# Mutations in a minibinder against a putative ovule protein from Solanum

The target was a putative ovule protein from Solanum, possibly a single domain of it.

Target sequence: MGIVYTATRDGWIKRRHKNGTWESWKYIGRDTLLGLKVSSSGHIIVCDAQEGLLKVTEDGVTVLASHVNGQKIRLADDVVEASDGSVYFSVASTKFGLHEWFLDVLEAKPHGQLLKYSPSLNQTSVILDNLGFANGVALSADQDYLVVCETWKFRCLKYWLERRNERTNRHVH

Starting binder sequence: ERVEELRVVKIKIVEFGDNELLVWIVRDDDDDDDDDDDNLMVVVGNFFGDDGSSVALSDEIIDEILEEIQ

The predicted pose of the binder on its target:
Amino acid sequence: MGIVYTATRDGWIKRRHKNGTWESWKYIGRDTLLGLKVSSSGHIIVCDAQEGLLKVTEDGVTVLASHVNGQKIRLADDVVEASDGSVYFSVASTKFGLHEWFLDVLEAKPHGQLLKYSPSLNQTSVILDNLGFANGVALSADQDYLVVCETWKFRCLKYWLERRNERTNRHVH
Amino acid sequence: ERVEELRVVKIKIVEFGDNELLVWIVRDDDDDDDDDDDNLMVVVGNFFGDDGSSVALSDEIIDEILEEIQ
């Protein structure tokens, strides 16, 4: 049983130790934190609906990505880190912020995205757009694809991460 | 083709501590219908209700969600 991290509305990232004890670990000072993940390097990558994609360590907080194609990242929602260090994260809406999330659903025009942050290039790019409130993101066990779920479309999409990820054809034989 | 739609088996709101999670249970059966009946994935996202709470999506949380679903 490992350490569980959570962001709470009082502005803290808290963690639960193996013995069940909760600790207030890092003060961020905002109630806009959403999905987060423990990196293979031991730091925390977290989505912030106000600031974008954050890195949180014992030493402090840095912004990994705040813009994509010149536009401010608005409603960063969930995140995964691939084994090559690439970070994939969902943007529930490019138009509506955290406190207006329901307007995206009511408008019913897809504004969500799946983004990729490359630490080695320090670049952020759009992988998918026009998603219906992109929310949960998960990597497959072999990390040959990821899954992103669209909240108001009630569906999930499978996205192949590499060109040779046509494994379905190879495995059928 | 780079993008495929997966079959969503179930969508649940799951309580974990003081937080609520939106959980998708999905099946990848593009390999053929009878090849693997246990290729389910759990995708955990945020539940946007009254508070806008958040939870770390560590492996430990996923394991606890799987135990609750049983």
């Amino acid at each position: 049983m490992g350490i569980v991290y959570t962001a709470t509305r009082d502005g803290w990232i808290k963690r639960r130790h193996k013995n069940g004890t909760w600790e207030s670990w890092k003060y961020i000072g905002r109630d806009t934190l959403l999905g987060l993940k423990v990196s293979s390097s031991g730091h925390i990558i977290v989505c912030d609906a106000q600031e974008g994609l954050l890195k949180v360590t014992e030493d402090g907080v840095t912004v990994l990505a705040s813009h994509v194609n010149g536009q401010k990242i608005r409603l960063a929602d969930d995140v995964v880190e691939a084994s090559d260090g690439s970070v994939y994260f969902s943007v529930a809406s490019t138009k509506f912020g955290l406190h207006e999330w329901f307007l995206d659903v009511l408008e019913a025009k897809p504004h969500g995205q799946l983004l990729k942050y490359s630490p080695s290039l320090n670049q952020t790019s759009v992988i998918l757009d026009n998603l219906g409130f992109a929310n949960g993101v998960a990597l497959s066990a072999d990390q040959d694809y990821l899954v992103v779920c669209e909240t108001w479309k009630f569906r999930c999409l499978k996205y192949w991460l590499e060109r040779r990820n046509e494994r379905t054809n190879r495995h059928v034989h | 083709e780079r993008v495929e739609e997966l079959r969503v088996v179930k969508i649940k709101i799951v309580e974990f501590g003081d937080n609520e999670l939106l959980v998708w249970i999905v099946r990848d059966d593009d390999d053929d219908d009878d090849d693997d009946d246990d290729n389910l994935m759990v995708v955990v996202g945020n539940f946007f209700g009254d508070d806008g709470s958040s939870v770390a999506l560590s492996d430990e949380i996923i394991d606890e969600i799987l135990e609750e679903i049983q």

All structures and binding effects were computed rather than measured, and may be mistaken.

## Design 1: R2K+S54A

Binder R2 hydrogen-bonded to target Y159 and W160, while binder S54 bonded to the backbone of target L33 and rested on L34. R2K+S54A left an equally good predicted binder, and the starting sequence remained the baseline. K2 only grazed the target, and A54 kept just the L34 contact, suggesting that the lost hydrogen bonds contributed little.

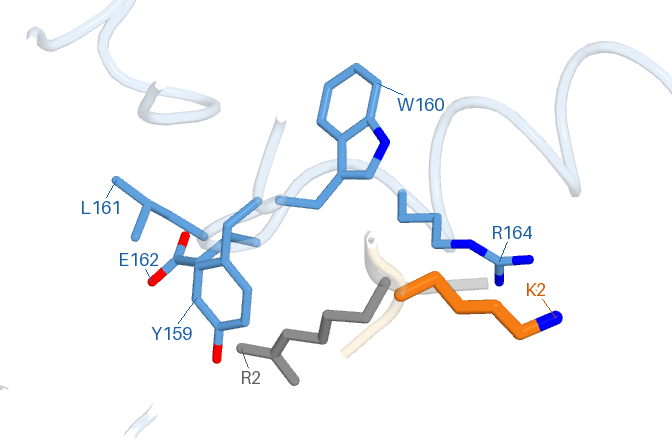
R2K near target Y159 and W160, with the old side chain gray, the new one orange and target residues blue. Throughout, dashed lines are the polar contacts of just the one model drawn; the text counts only contacts that most of the models share.

## Design 2: R2E+D51E+G52N

Besides changing R2, this design altered binder D51, which formed a salt bridge with target R9, and G52, which had no steady contact. Predicted affinity was maintained, and the baseline stood. All the new side chains merely brushed the target, so neither the positive charge at position 2 nor the salt bridge appeared essential.

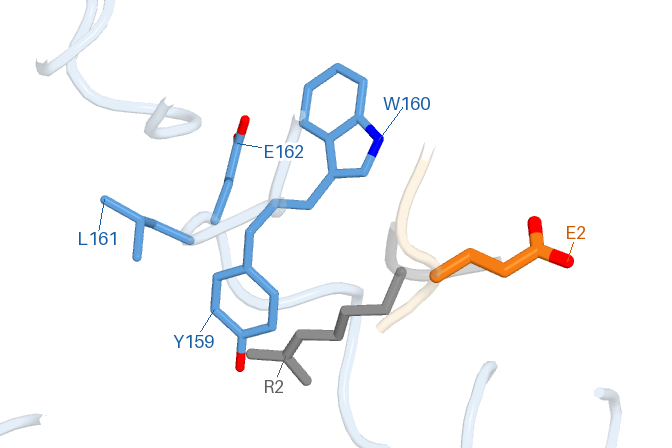
R2E beside target Y159, W160 and E162.

## Design 3: W24F+D51R

Binder W24 lay against target N135, C149 and C156, and D51 paired with target R9. After W24F+D51R, the computed affinity was about the same, and neither mutation was kept. F24 still covered both cysteines and reached target F154 and R155, so a smaller aromatic ring apparently sufficed. R51 placed a like charge beside R9 without evident cost.

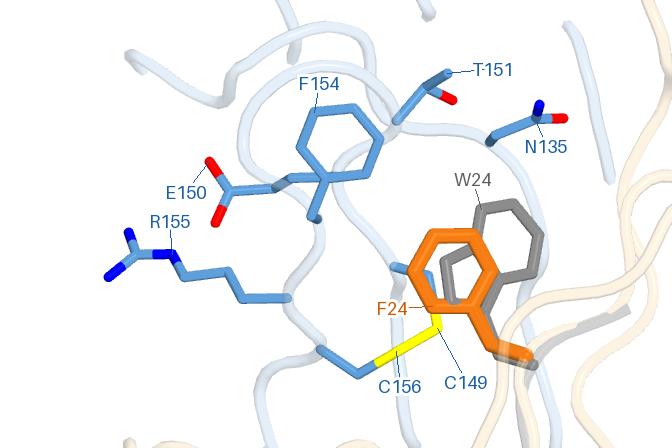
W24F among target N135, C149, F154 and C156.

## Design 4: D28A+S54D

Binder D28 hydrogen-bonded to target Y145 and formed a salt bridge with K158; binder S54 contacted target L33 and L34. The mutations seemed inconsequential for predicted binding and were not retained. A28 held K158 only through its backbone, while D54 gained a salt bridge with target R9. The changes may have offset each other, or both may have mattered little.

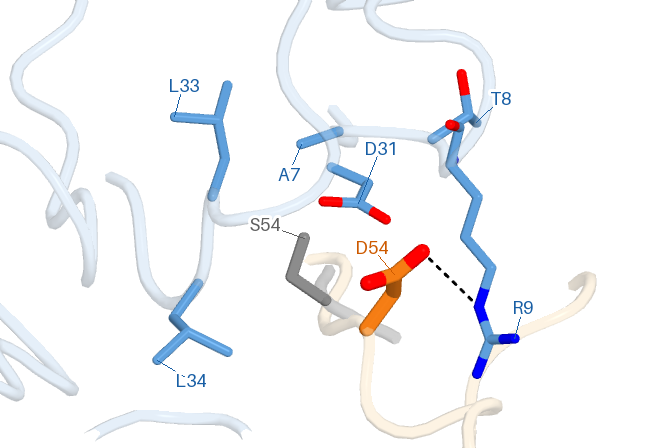
S54D near target R9, L33 and L34.

## Design 5: R2E+W24S

Binder R2 contacted target Y159 and W160, and binder W24 covered target N135, C149 and C156. R2E+W24S gave a weaker predicted binder and was discarded. E2 kept a backbone bond to W160, but S24 scarcely reached the cysteines, and binder I11 lost target F154. Since Design 2 had tolerated R2E, losing the large ring was the likelier cause.

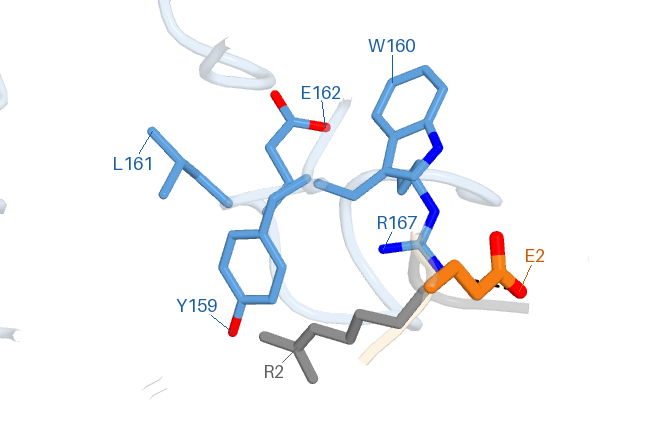
R2E next to target Y159, W160 and E162.

## Design 6: V43F+A56L

Binder V43 sat on target G136, V137, A138, V147 and C149, and binder A56 touched target L36. Predicted affinity worsened, so the baseline was unchanged. L56 added target Y5 and K37, but F43 lost G136 and V137, and binder M41 lost A138. Phenylalanine may have been too bulky for the site, although the mutations were not tested separately.

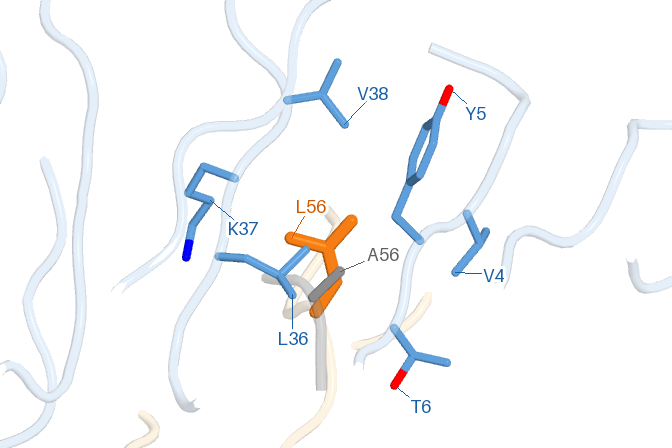
A56L beside target Y5, L36 and K37.

## Design 7: E5Q+D28E+E60Q

Binder E5 formed a salt bridge with target R155, D28 engaged target Y145 and K158, and binder E60 lay on target M1 and G2. With these mutations, the modelled affinity was essentially the same, and none was adopted. Q5 hydrogen-bonded to R155, E28 kept Y145, and Q60 kept M1. Neutral polar contacts apparently served about as well as charge pairs.

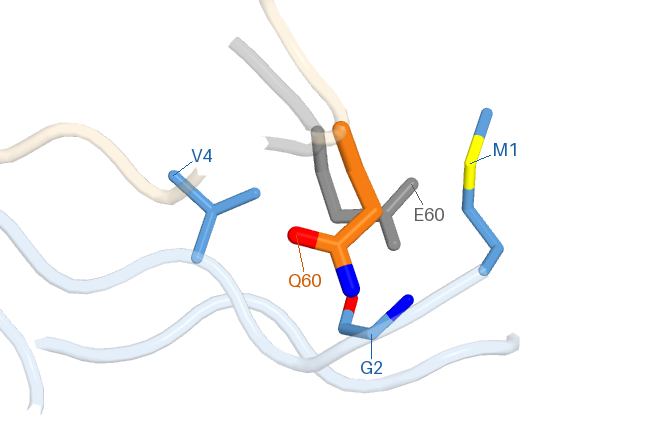
E60Q near target M1, G2 and V4.

## Design 8: F16Y+F48Y+D50E

Binder F48 nestled among target L34, L75, D77, L98, W101 and F133. Binder F16 only grazed target V4 and R16, and binder D50 had no steady contact. The combination appeared favorable to predicted binding and became the baseline.

Y48 kept all of those neighbors except L34 and added a hydrogen bond to D77, whereas Y16 and E50 hardly met the target. Binder S54 gained backbone bonds to target A7 and L34, although salt bridges to target R9 and R16 disappeared. Tyrosine plausibly suited a hydrophobic pocket containing an aspartate, but its contribution was not isolated.

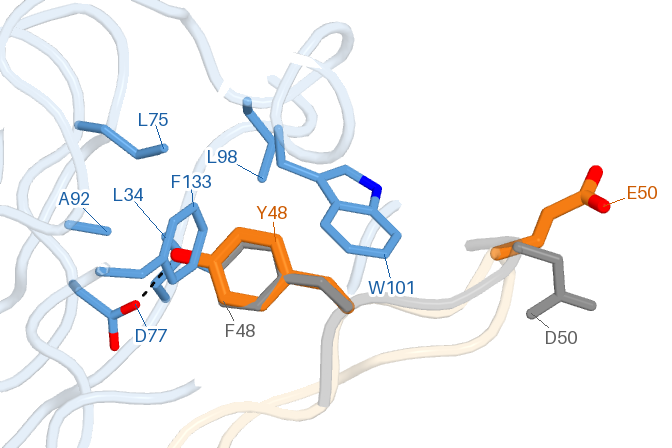
F48Y+D50E, shown with target L75, D77, L98, W101 and F133.

## Design 9: V3L+D30E+Y48R

Binder V3 touched target L157, binder D30 paired with target K158, and Y48 occupied the pocket around target D77. The mutations left a binder predicted to be weaker and were dropped. L3 and E30 both broadened their contacts, but R48 turned toward target D31, L33 and L34 instead of pairing with D77. Vacating the pocket probably outweighed the gains.

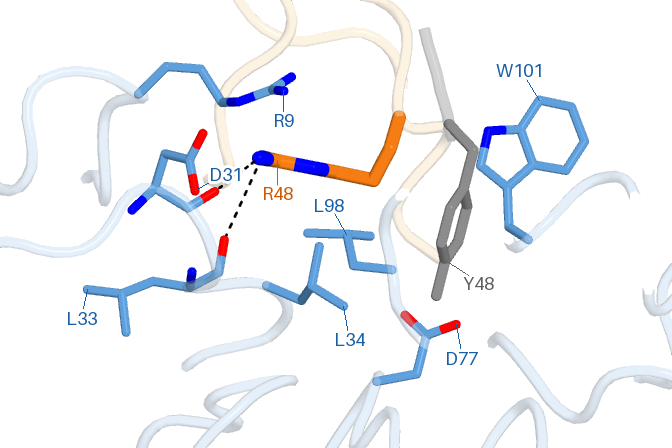
Y48R with target D31, L33, L34, D77 and W101.

## Design 10: V8L+L22T+D28E

Binder V8 rested on target R155 and C156, L22 brushed target N135 and T151, and D28 bonded to target Y145 and K158. Computed affinity held steady, and Design 8 remained the baseline. L8 and E28 made only glancing contact and T22 nothing steady, suggesting that these positions were peripheral.

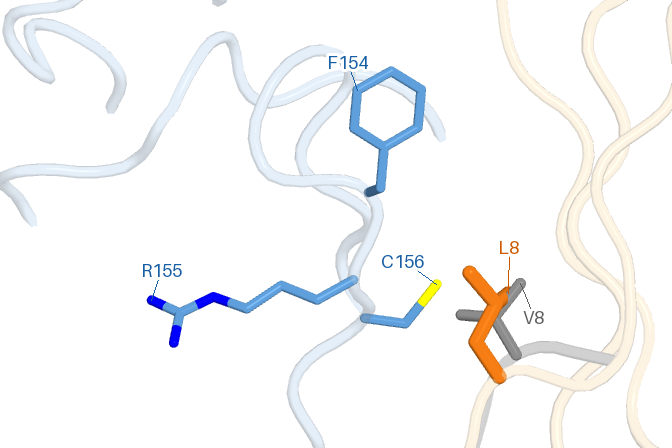
V8L beside target F154, R155 and C156.

## Design 11: E4G+W24A+S54W

Binder E4 contacted target K158 and W160, W24 covered target N135, C149 and C156, and S54 bonded to the backbone at target A7 and L34. After the mutations, predicted affinity was lower, and they were rejected. G4 kept only its backbone bond to K158, and W54 traded hydrogen bonds for contact with target L34 and L98. A24 barely reached the cysteines, and binder I11 again lost target F154. The parallel with Design 5 implicated position 24, without clearing the other mutations.

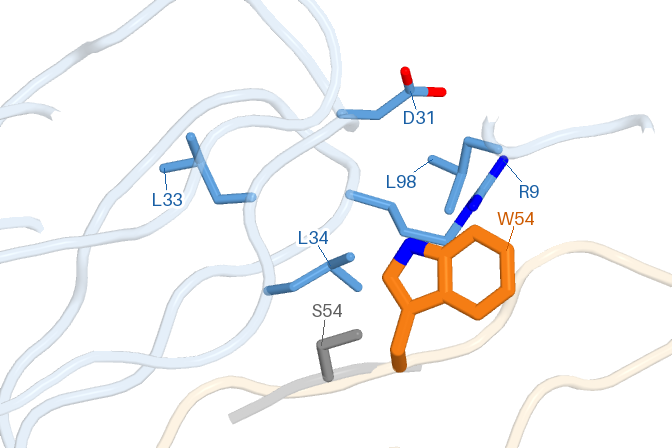
S54W near target L34 and L98, with the old binder overlaid on the new pose.

## Design 12: E5L+L6K+V43A

Binder E5 paired with target R155, L6 lay against target V147 and K158, and V43 covered the target patch from G136 to A138 along with V147 and C149. The set proved strongly unfavorable to predicted binding and was discarded. L5 lost the salt bridge, K6 bonded to target Y145 but sat near the like-charged K158, and A43 touched only G136. Repulsion and an underfilled hydrophobic site could both have contributed.

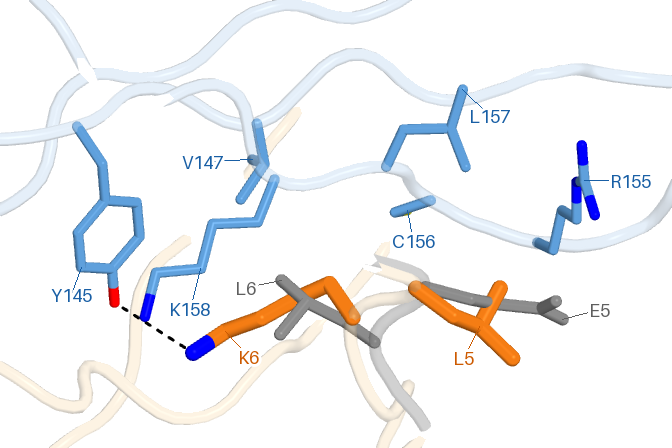
E5L+L6K near target Y145, V147, R155 and K158.

## Design 13: L6V+V8L+L22F

Binder L6 touched target V147 and K158 and shared a backbone bond with C156. Binder V8 rested on target R155 and C156, and L22 grazed target N135 and T151. The result was a binder of comparable predicted strength, so the baseline stayed. V6 lost V147 but kept the backbone bond, L8 made little contact, and F22 reached T151. Position 6 thus seemed to accept a smaller hydrophobic residue.

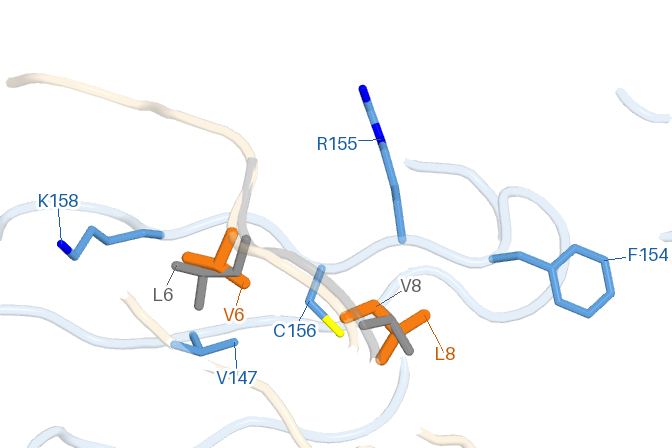
L6V+V8L with target V147, R155, C156 and K158.

## Design 14: R2K+S53G

In the baseline, binder R2 lay on target W160 and bonded to its backbone, and binder S53 touched target T8. Predicted affinity improved, and both mutations were carried forward. K2 kept the backbone bond and hydrogen-bonded to target Y159, G53 barely met the target, and binder L57 gained target K37. R2K had brought no gain in Design 1, so glycine may have helped by relaxing the loop, but the contacts did not settle this.

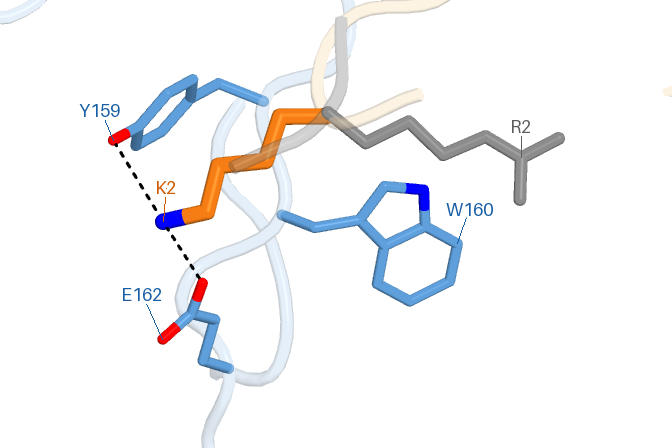
R2K beside target Y159, W160 and E162.

## Design 15: Y48P+S54A+A56S

Binder Y48 filled the pocket at target D77, S54 bonded to the backbone at target A7 and L34, and A56 lay on target Y5, L36 and K37. Following these mutations, computed affinity was lower, and Design 14 remained the baseline. P48 touched only target W101 and F133. A54 spread over target L34, G35 and L36, while S56 added a bond to Y5 but lost L36 and K37. Reduced hydrophobic contact at positions 48 and 56 was a plausible cause.

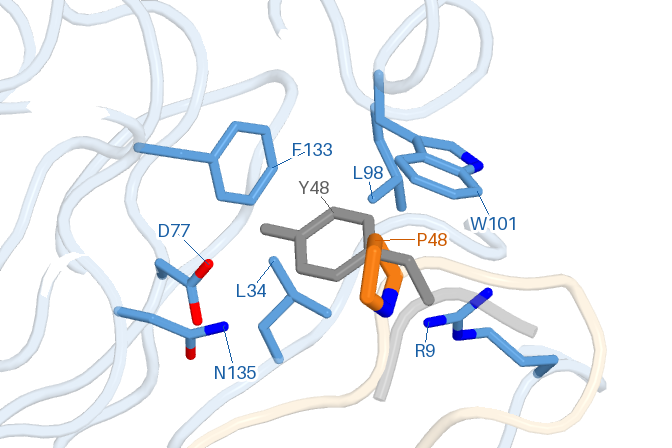
Y48P among target D77, L98, W101 and F133.

## Design 16: Y48P+V55M+A56S

The mutations of pocket residue Y48 and of A56 recurred, now with one at binder V55, which touched target T6. This combination appeared highly unfavorable to predicted binding and was not kept. P48 and S56 lost the same contacts as before, and M55 still touched T6. The steeper decline could reflect either V55M or the absence of S54A; the contacts offered no clear explanation.

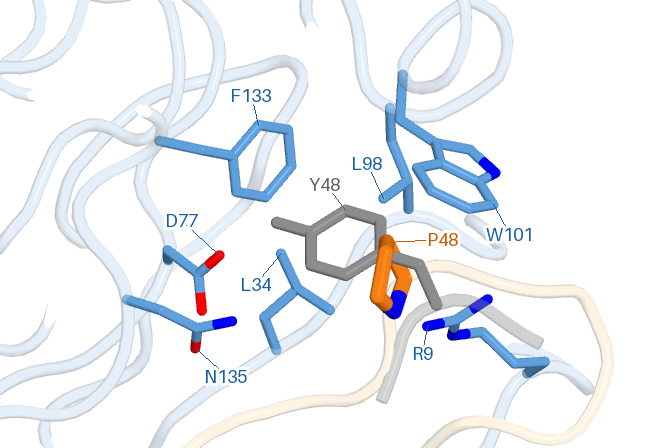
Y48P with target L34, D77, W101 and F133.

## Design 17: E1G+E60N+I61Q

Binder E1 grazed target W160, while E60 and I61, in the binder's helix, touched target M1 and V4, respectively. The mutations left predicted binding about as strong and were not adopted. G1 made a backbone bond to target Y159, but N60 and Q61 largely disengaged, suggesting that this part of the helix contributed little.

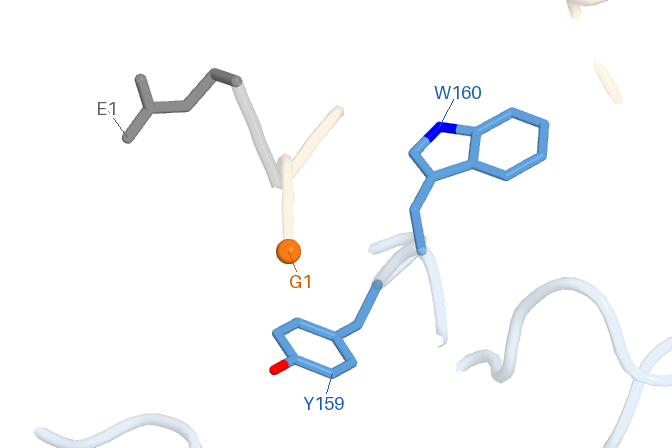
E1G near target Y159 and W160, with the old binder overlaid on the new pose.

## Design 18: K2Y+L22I+L57I

Binder K2 bonded to target Y159 and W160, L22 brushed target N135 and T151, and L57 touched target K37. Modelled affinity worsened, and the baseline was retained. Y2 lay on W160 but lost Y159, while I22 and I57 made only slight contact. Similar losses had been tolerated earlier, so the contacts did not readily explain the decline.

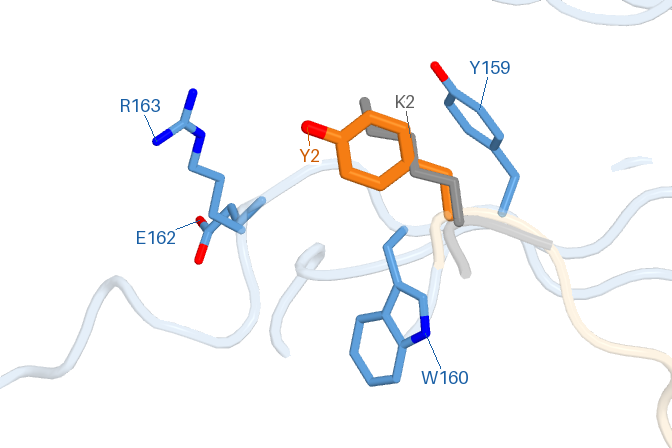
K2Y beside target Y159, W160 and E162.

## The best design and the target's preferences

Design 14, carrying R2K+F16Y+F48Y+D50E+S53G, was the best overall and was predicted to bind far better than the starting sequence.

Final binder sequence: EKVEELRVVKIKIVEYGDNELLVWIVRDDDDDDDDDDDNLMVVVGNFYGEDGGSVALSDEIIDEILEEIQ

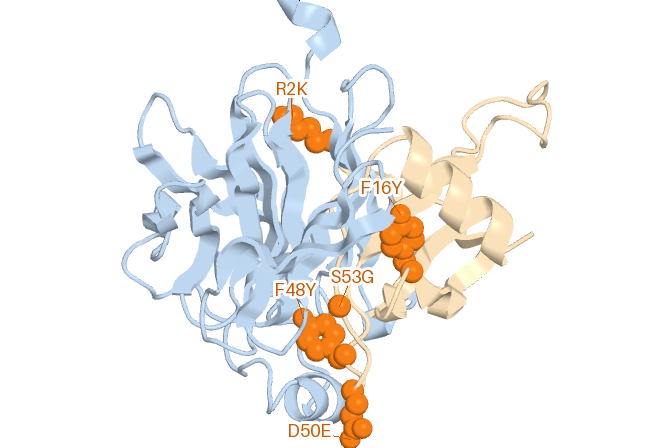
The final complex, with the target pale blue, the binder pale orange and side chains that differ from the start as orange spheres.

The predictions favored an aromatic residue at binder position 48, with tyrosine able both to fill the pocket of target L75, L98, W101 and F133 and to bond to D77. They also favored tryptophan or phenylalanine at binder position 24, over target C149 and C156, valine at 43, over target G136 to A138, and leucine or valine at 6. Backbone hydrogen bonds secured both flanks: binder residues 2, 4 and 6 paired with target W160, K158 and C156, and binder residues 54 and 56 with target A7 and Y5. The best design had glycine just before the latter stretch and alanine at 56.

Peripheral salt bridges and the helix contacts seemed largely dispensable. The changes to avoid, each inferred from designs with several mutations, were arginine or proline at binder position 48, small residues at 24, phenylalanine or alanine at 43, lysine at 6 and, less certainly, leucine or serine at 56.